Antibody mutations against the Bordetella antibiotic biosynthesis monooxygenase

The binder covers a surface of this Bordetella antibiotic biosynthesis monooxygenase where helices and a strand present mostly nonpolar side chains, beside loops that carry arginines. The binder is an antibody Fv, with heavy and light chains each numbered sequentially. All structures and changes in binding described here come from computation, not experiment.

Target sequence: MALHVIASFAARPESFKQVRELLISLIEPIRQDPGCIQCDLVTSADRPLELLFVEQWRGAPELERHLADPGIASVVQQAAPMLARPFSLERFTPVG

Starting design: VH: EVQLQQSGPELVKPGASVKISCKASGYSLKDAYINWMKQSPEKSLEWIGEIDTGSDKVTDNQKFKAKATLTVDKSSSTAYMQLKSLTSEDSAVYYCARDLYAYWGQGTSVTVSS VL: DIVLTQSPASLAVSLGQRATISCRASESIALYGVFFLQWYQQKPGQPPKVLIYAANILASGVPARFSGSGSGTDFSLNIHPVEEDDIAMYFCQQGFKTPWTFGGGTKLEIK

Structure prediction before any mutation:
């Protein structure tokens, strides 16, 4: 069944633009993955330095392949030291 | 340029409370995550919790949930940690830190003695 | 809680030689191929100072003689060449799952 994913990247103020550019570069590659149903990059209205990927994947195998993608990993690794706290990824199943 | 200045040493009796301050200079606390750590006399470090200064949301270590209360006053750019019901096991140096622990305060020594 | 086990507890190294400090996590601490493992240096009377982010990324202003490596659950901090200024306690720390936890520390001395 489909999986919903929220991945959170809270940038330091001085690095926000760099982090945003790195994460924007991931949108189209993720959307082109055949397992990806949805991928949007949004900011938090209450936390303007927090960038969230809101994603939906066809299933767990498709998500696990995405998490292992070296091209995605390389970009995330570049962003990691520019964050105000460790990034996170949470998996959800729809309730409604 | 970013500095975190903590309040001075505390010598207190068992059962008392203390409130440690952590004042930021060089930037606003508007967009920060302030973390608090305990370093016991054996030199081990424990994470107490984190306060998101934008929303006042606290993420805490359950071990310290009943012991420590984290707050922030944005107008004075000061974060606070209150420790209550102190025992000798609470004697330690307490640190505040931000930005993946890149900037640490100088530490506040708390000594609980009978 | 994720337990970080450092070894050795203390280490004496001659000036100019290599010091290696190990940190083992009780479970994997990776996401997107990024390891949530930091290294810190603490000199007497001072707060800790970050040396390494994400297992292998040198923090700004830290000398290139410090390096980090490892994957999965096994990580190392290397100092080469060791200088007198490196006499300190060293800690690893994980930021993968709360509560975030620290290793027990390694004391580096010059012999």
């Amino acid at each position: 069944m489909a999986l919903h994913v929220i991945a959170s990247f809270a940038a330091r103020p001085e690095s926000f633009k760099q982090v945003r550019e790195l994460l924007i570069s991931l949108i189209e590659p993720i959307r082109q993955d055949p397992g990806c149903i949805q991928c949007d990059l949004v900011t938090s209205a209450d936390r303007p330095l927090e960038l969230l990927f809101v994603e939906q994947w066809r299933g767990a195998p498709e998500l696990e392949r995405h998490l292992a993608d070296p091209g995605i990993a390389s970009v995330v690794q570049q962003a990691a030291p520019m964050l105000a706290r460790p990034f996170s990824l949470e998996r959800f199943t729809p309730v409604g | 340029e970013v500095q975190l200045q903590q309040s001075g040493p505390e010598l207190v009796k068992p059962g008392a409370s203390v409130k440690i301050s952590c004042k930021a200079s060089g930037y606003s606390l508007k967009d920060a995550y302030i973390n608090w750590m305990k370093q016991s006399p054996e030199k081990s470090l424990e994470w107490i919790g984190e306060i998101d200064t934008g929303s006042d949301k606290v993420t805490d270590n359950q071990k310290f949930k009943a012991k420590a209360t984290l707050t922030v006053d944005k107008s004075s750019s000061t974060a606070y940690m209150q420790l209550k019901s102190l025992t000798s096991e609470d004697s330690a140096v307490y640190y505040c830190a931000r930005d993946l622990y890149a900037y640490w305060g100088q530490g506040t020594s708390v000594t609980v003695s009978s | 809680d994720i337990v970080l086990t450092q070894s050795p507890a203390s280490l004496a190294v001659s000036l100019g030689q290599r010091a290696t400090i190990s940190c083992r996590a009780s479970e994997s601490i990776a996401l997107y191929g990024v390891f949530f493992l930091q290294w810190y240096q603490q000199k007497p009377g001072q707060p800790p100072k970050v040396l390494i982010y994400a297992a292998n990324i040198l923090a700004s202003g830290v000398p290139a003689r410090f390096s980090g490596s490892g994957s999965g659950t096994d990580f190392s901090l290397n100092i080469h060449p060791v200088e007198e200024d490196d006499i300190a306690m060293y800690f690893c720390q994980q930021g993968f799952k709360t509560p975030w936890t620290f290793g027990g520390g390694t004391k580096l001395e010059i012999k």

Each step is compared with the baseline, the best design up to that point.

Heavy D31->A + heavy L100->P underperforms the starting design in silico by a wide margin. Heavy A31 still meets target L49. The leucine rests against the target's L83–P86 loop and forms a backbone hydrogen bond with A84, whereas proline only grazes the loop. Proline lacks an amide hydrogen and restricts the backbone, making it the likelier cause, though neither mutation is tested alone.

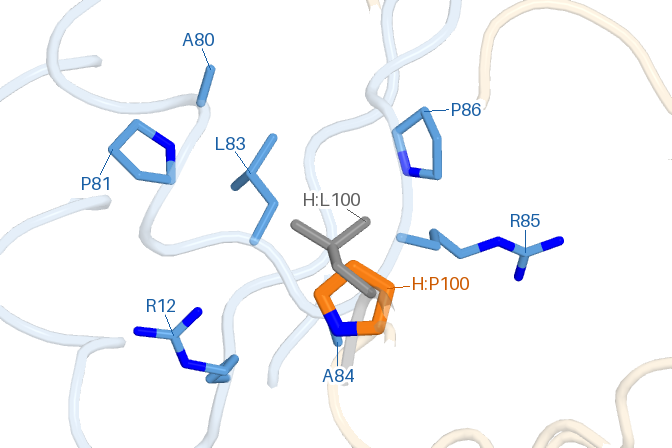
Heavy L100->P beside target L83–P86, with the old side chain gray, the new one orange and target residues blue. Only one of the repeated predictions is pictured each time, with dashes for its possible hydrogen bonds; some don't hold up in repeat predictions, and the text doesn't count them.

Heavy L100->R + light L31->T also falls far below the baseline in silico. The complex cannot be modelled reliably, so the new contacts are unknown. Arginine would bring positive charge close to target R85, and threonine offers less nonpolar surface to target F87, S88 and L89. Either could be costly.

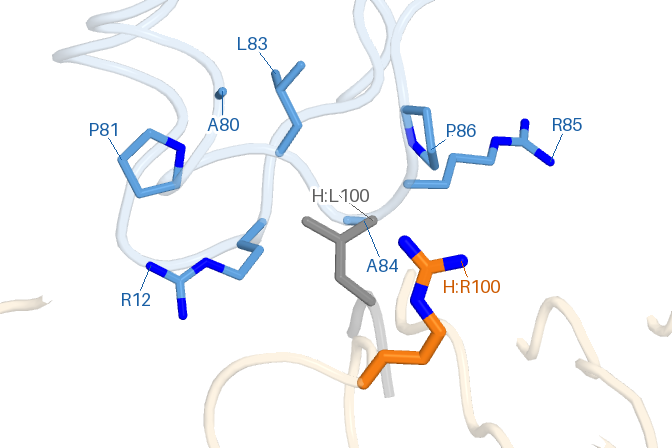
Heavy L100->R with target R12 and L83–P86.

With heavy E50->Y + heavy R98->I, the design underperforms severely in silico. Its placement on the target is uncertain. Heavy E50 forms a salt bridge with target R85, which neutral tyrosine cannot replace, while heavy R98 only brushes target P13. The lost charge pair is one plausible cause.

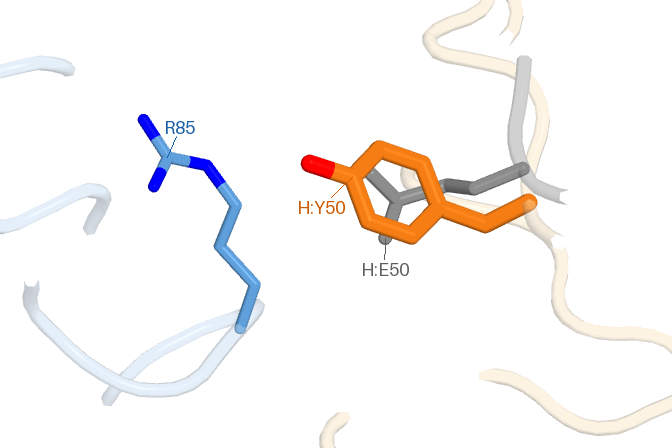
Heavy E50->Y with target R85.

Heavy D99->V underperforms badly in silico, again without a dependable model. The aspartate lies against target R12 but also near the like charge of target E14. Any relief from that repulsion seems to be outweighed, perhaps because the aspartate complements R12 or helps shape CDR-H3.

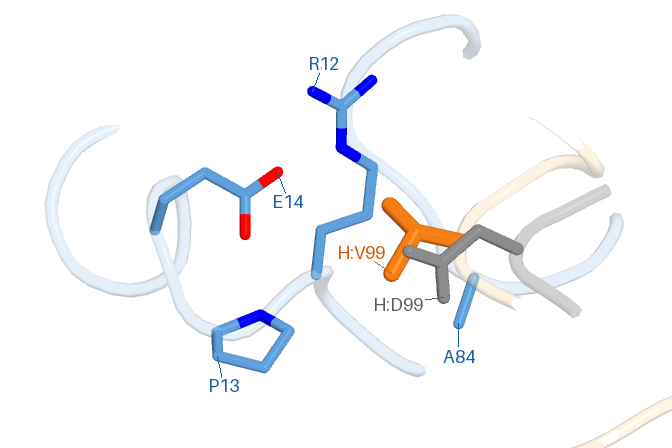
Heavy D99->V with target R12, P13, E14 and A84.

Heavy R98->F leaves the design far behind the baseline in silico. The arginine's faint touch on target P13 disappears, and light Y53 loses its contact with target P81. These changes hardly explain so large a drop. The arginine may support CDR-H3 from its base, which would also fit the result with isoleucine.

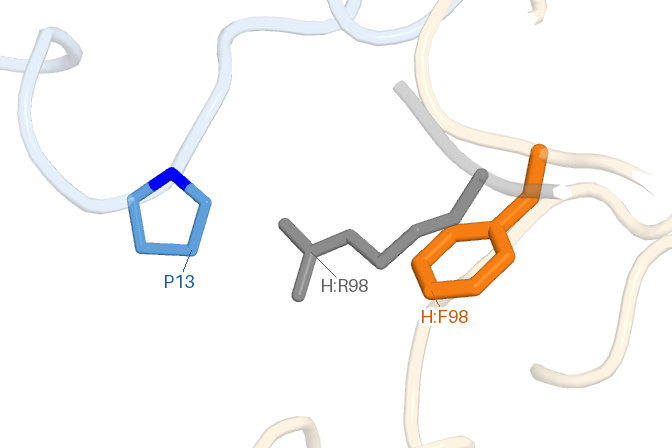
Heavy R98->F with target P13.

For heavy D99->N + light Y32->D, the result is another large underperformance in silico. No binding mode is reliably predicted. Light Y32 normally hydrogen-bonds to target H66 and nestles among L67, I72, V76, F87 and L89, an oily setting that should suit aspartate poorly. Heavy position 99 also loses its charge again, so the effects cannot be separated.

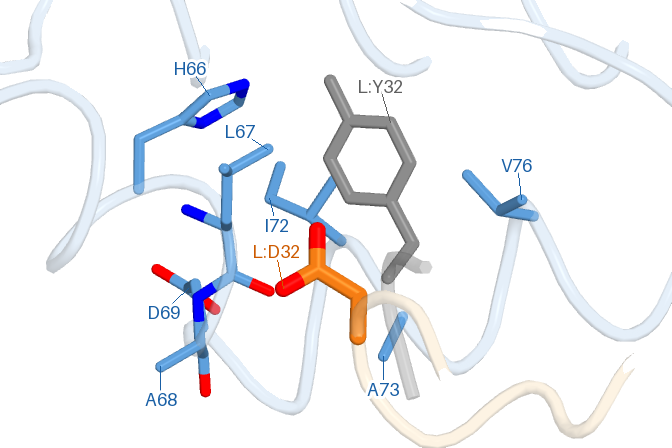
Light Y32->D, laid onto the earlier design's pose, with target H66, L67, I72 and V76.

Light G33->L + light G95->L outperforms the baseline in silico. Light L33 keeps the glycine's backbone hydrogen bond to target Q77 and adds contact with A68 and A73. Light L95 sits against target P86, which glycine scarcely reaches. Nearby, light L31 gains target L67 while light Y32 loses F87. Covering more nonpolar surface probably helps, though the credit belongs to the pair. Both mutations enter the baseline.

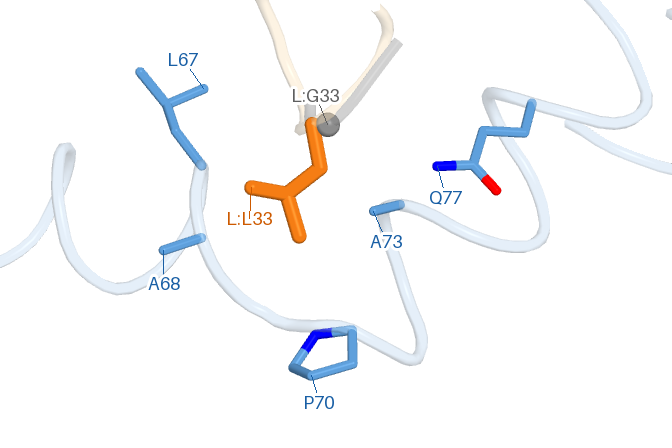
Light G33->L with target L67, A68, A73 and Q77.

Heavy Y33->M + light V34->S underperforms sharply in silico. Heavy Y33 spans target A10, A84 and R85, but methionine keeps only R85, and the salt bridge from heavy E50 is lost. Serine at light 34 keeps target F87 but gives up V76 and Q77. Both replacements cover less of the target, which may explain the drop.

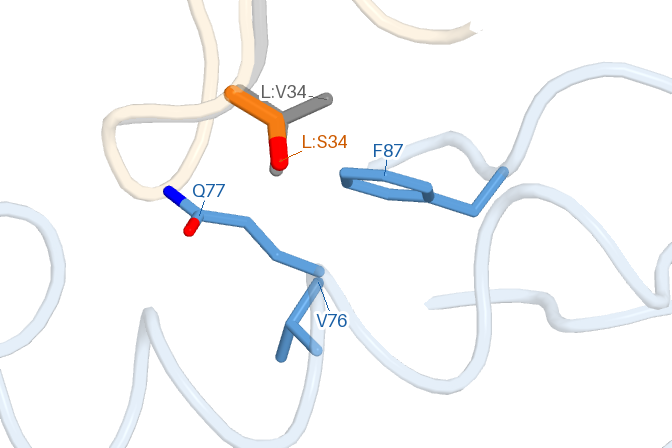
Light V34->S with target V76, Q77 and F87.

Light A30->M outperforms in silico and becomes part of the baseline. Neither residue touches the target consistently, so contacts do not explain the gain. An indirect effect on the shape of CDR-L1 is possible.

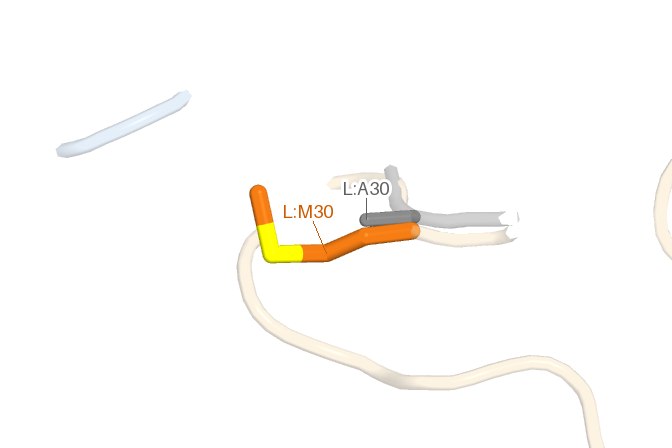
Light A30->M, with no target residue close enough to draw.

Heavy D31->V performs on a par with the baseline in silico and is not kept. Both side chains lie against target L49, so this contact appears not to need a charge. That supports suspecting the proline in the first step.

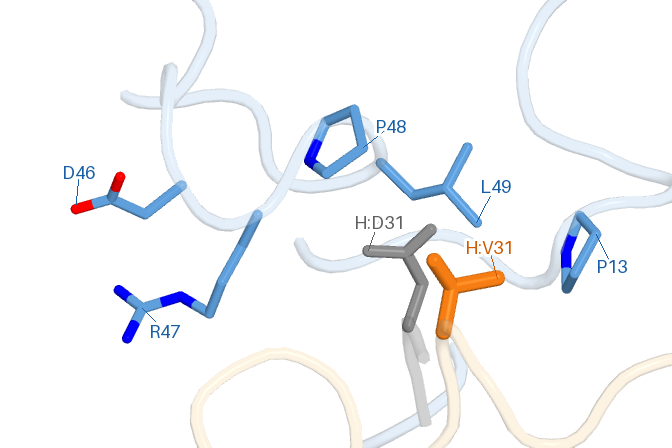
Heavy D31->V with target R47, P48 and L49.

Light Y32->R + light F36->Y underperforms by a large margin in silico. Arginine retains the hydrogen bond to target H66 and touches F87, but abandons L67, I72, V76 and L89. Light Y36 keeps target P86 and F87 and adds a hydrogen bond to the F87 backbone. Hydrogen bonds seemingly do not make up for the lost nonpolar contact.

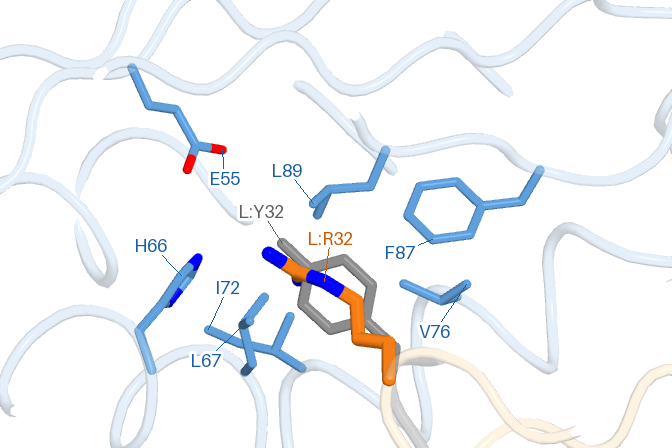
Light Y32->R with target H66, L67, I72, V76, F87 and L89.

Light L95->V roughly matches the baseline in silico, and leucine stays. Valine also reaches target P86, suggesting that a smaller aliphatic side chain is enough here.

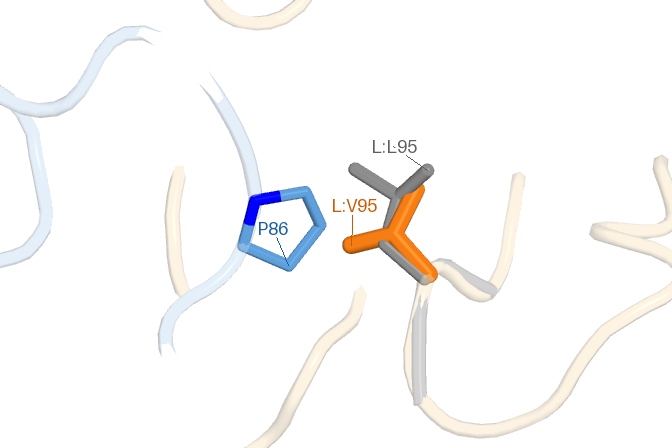
Light L95->V with target P86.

Heavy S28->G makes little difference in silico and is left out. Neither residue has a lasting contact with the target, and a new contact between heavy Y27 and target P13 brings no evident benefit.

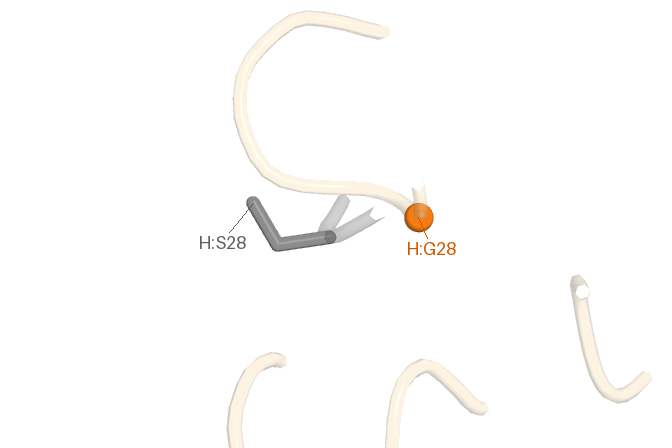
Heavy S28->G, with no target residue near enough to show.

In silico, light Y32->F + light F36->Y underperforms greatly. Phenylalanine keeps target L67 and L89 but loses I72, V76 and H66, including the hydrogen bond. Light Y36 again bonds to the target F87 backbone. Both designs containing it fare poorly, so its hydroxyl might displace CDR-L1, but both also alter light Y32.

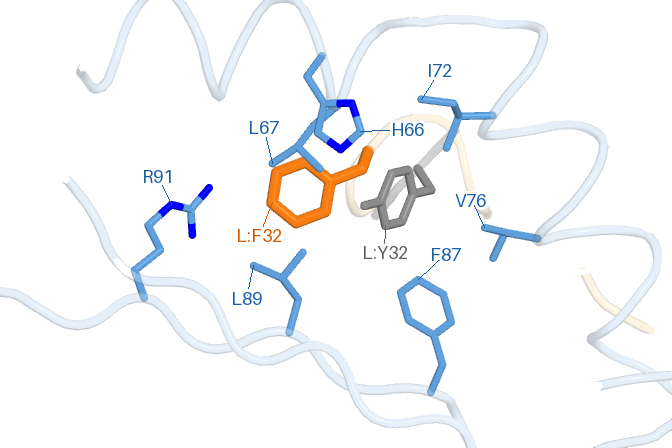
Light Y32->F with target H66, L67, I72, V76, F87 and L89.

Heavy Y33->L + light Y32->F underperforms in silico, though less severely. Here phenylalanine retains the tyrosine's nonpolar contacts and adds target F87, but cannot hydrogen-bond to H66. Leucine, like methionine earlier, holds target R85 while losing A10 and A84. This hints that the broad ring at heavy 33 matters, although it is never changed alone.

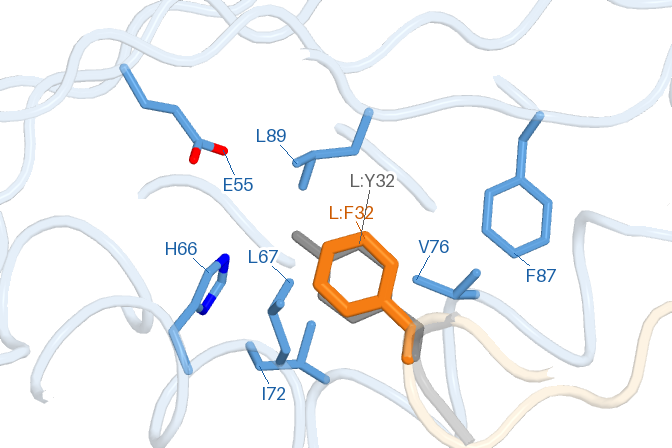
Light Y32->F with target H66, L67, I72, V76, F87 and L89.

Light F36->L + light W100->Y outperforms the baseline in silico, and both mutations are adopted. Light L36 keeps target F87 and releases P86, which light Y100 touches as the tryptophan did. Light V34 gains target V76, while light L31 loses L67 and light Y32 loses its hydrogen bond to H66. Smaller side chains may let the loops settle more comfortably, but the contacts offer no clear explanation.

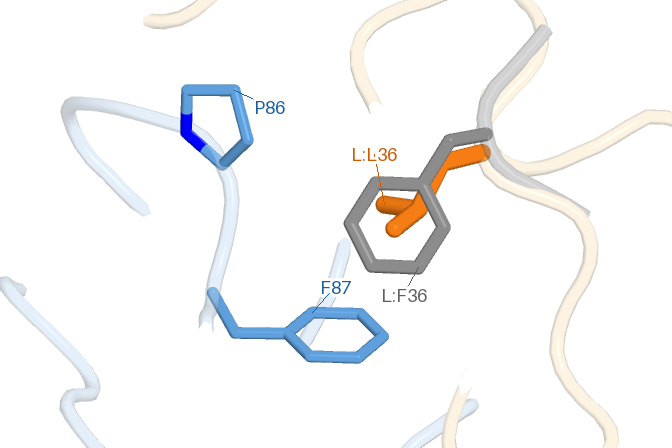
Light F36->L with target P86 and F87.

The best design carries light A30->M + G33->L + F36->L + G95->L + W100->Y, with the heavy chain unchanged. It far outperforms the starting design in silico, and its interface is predicted with confidence.

Final design: VH: EVQLQQSGPELVKPGASVKISCKASGYSLKDAYINWMKQSPEKSLEWIGEIDTGSDKVTDNQKFKAKATLTVDKSSSTAYMQLKSLTSEDSAVYYCARDLYAYWGQGTSVTVSS VL: DIVLTQSPASLAVSLGQRATISCRASESIMLYLVFLLQWYQQKPGQPPKVLIYAANILASGVPARFSGSGSGTDFSLNIHPVEEDDIAMYFCQQLFKTPYTFGGGTKLEIK

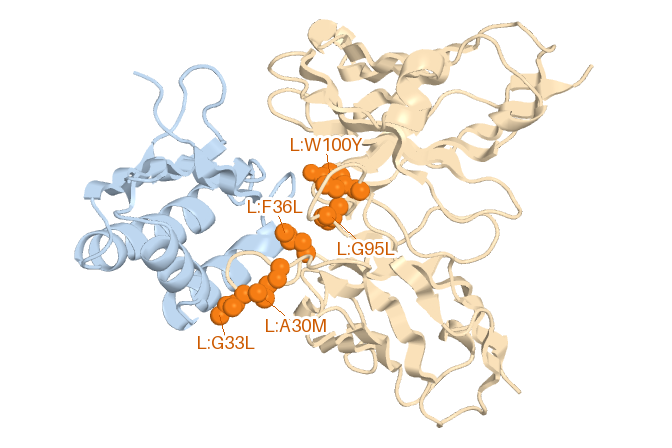
The whole final complex, with the target pale blue, the binder pale orange and side chains that differ from the start as orange spheres.

Against the target's helices and strand, the predictions favor a largely nonpolar CDR-L1. Tyrosine at light 32 fills the site around target L67, I72, V76 and L89, and its hydrogen bond to H66 appears dispensable. Light L31, L33, V34 and L36 extend the cover with aliphatic side chains. Target P86 suits leucine or valine at light 95, with tyrosine at light 100. Methionine is favored at light 30 despite making no steady contact.

Along the target's loops, the predictions favor keeping heavy L100 with its backbone bond to target A84, the ring of heavy Y33, and acidic heavy E50, D52 and D99 facing target R85, R47 and R12, respectively. Heavy 28 and 31 tolerate the single mutations tried. The clearest mutations to avoid are hydrophobic replacements of heavy R98 or D99. On evidence from paired mutations only, the predictions also disfavor proline or arginine at heavy 100, charge at light 32, small polar residues at light 31 or 34, and tyrosine at light 36.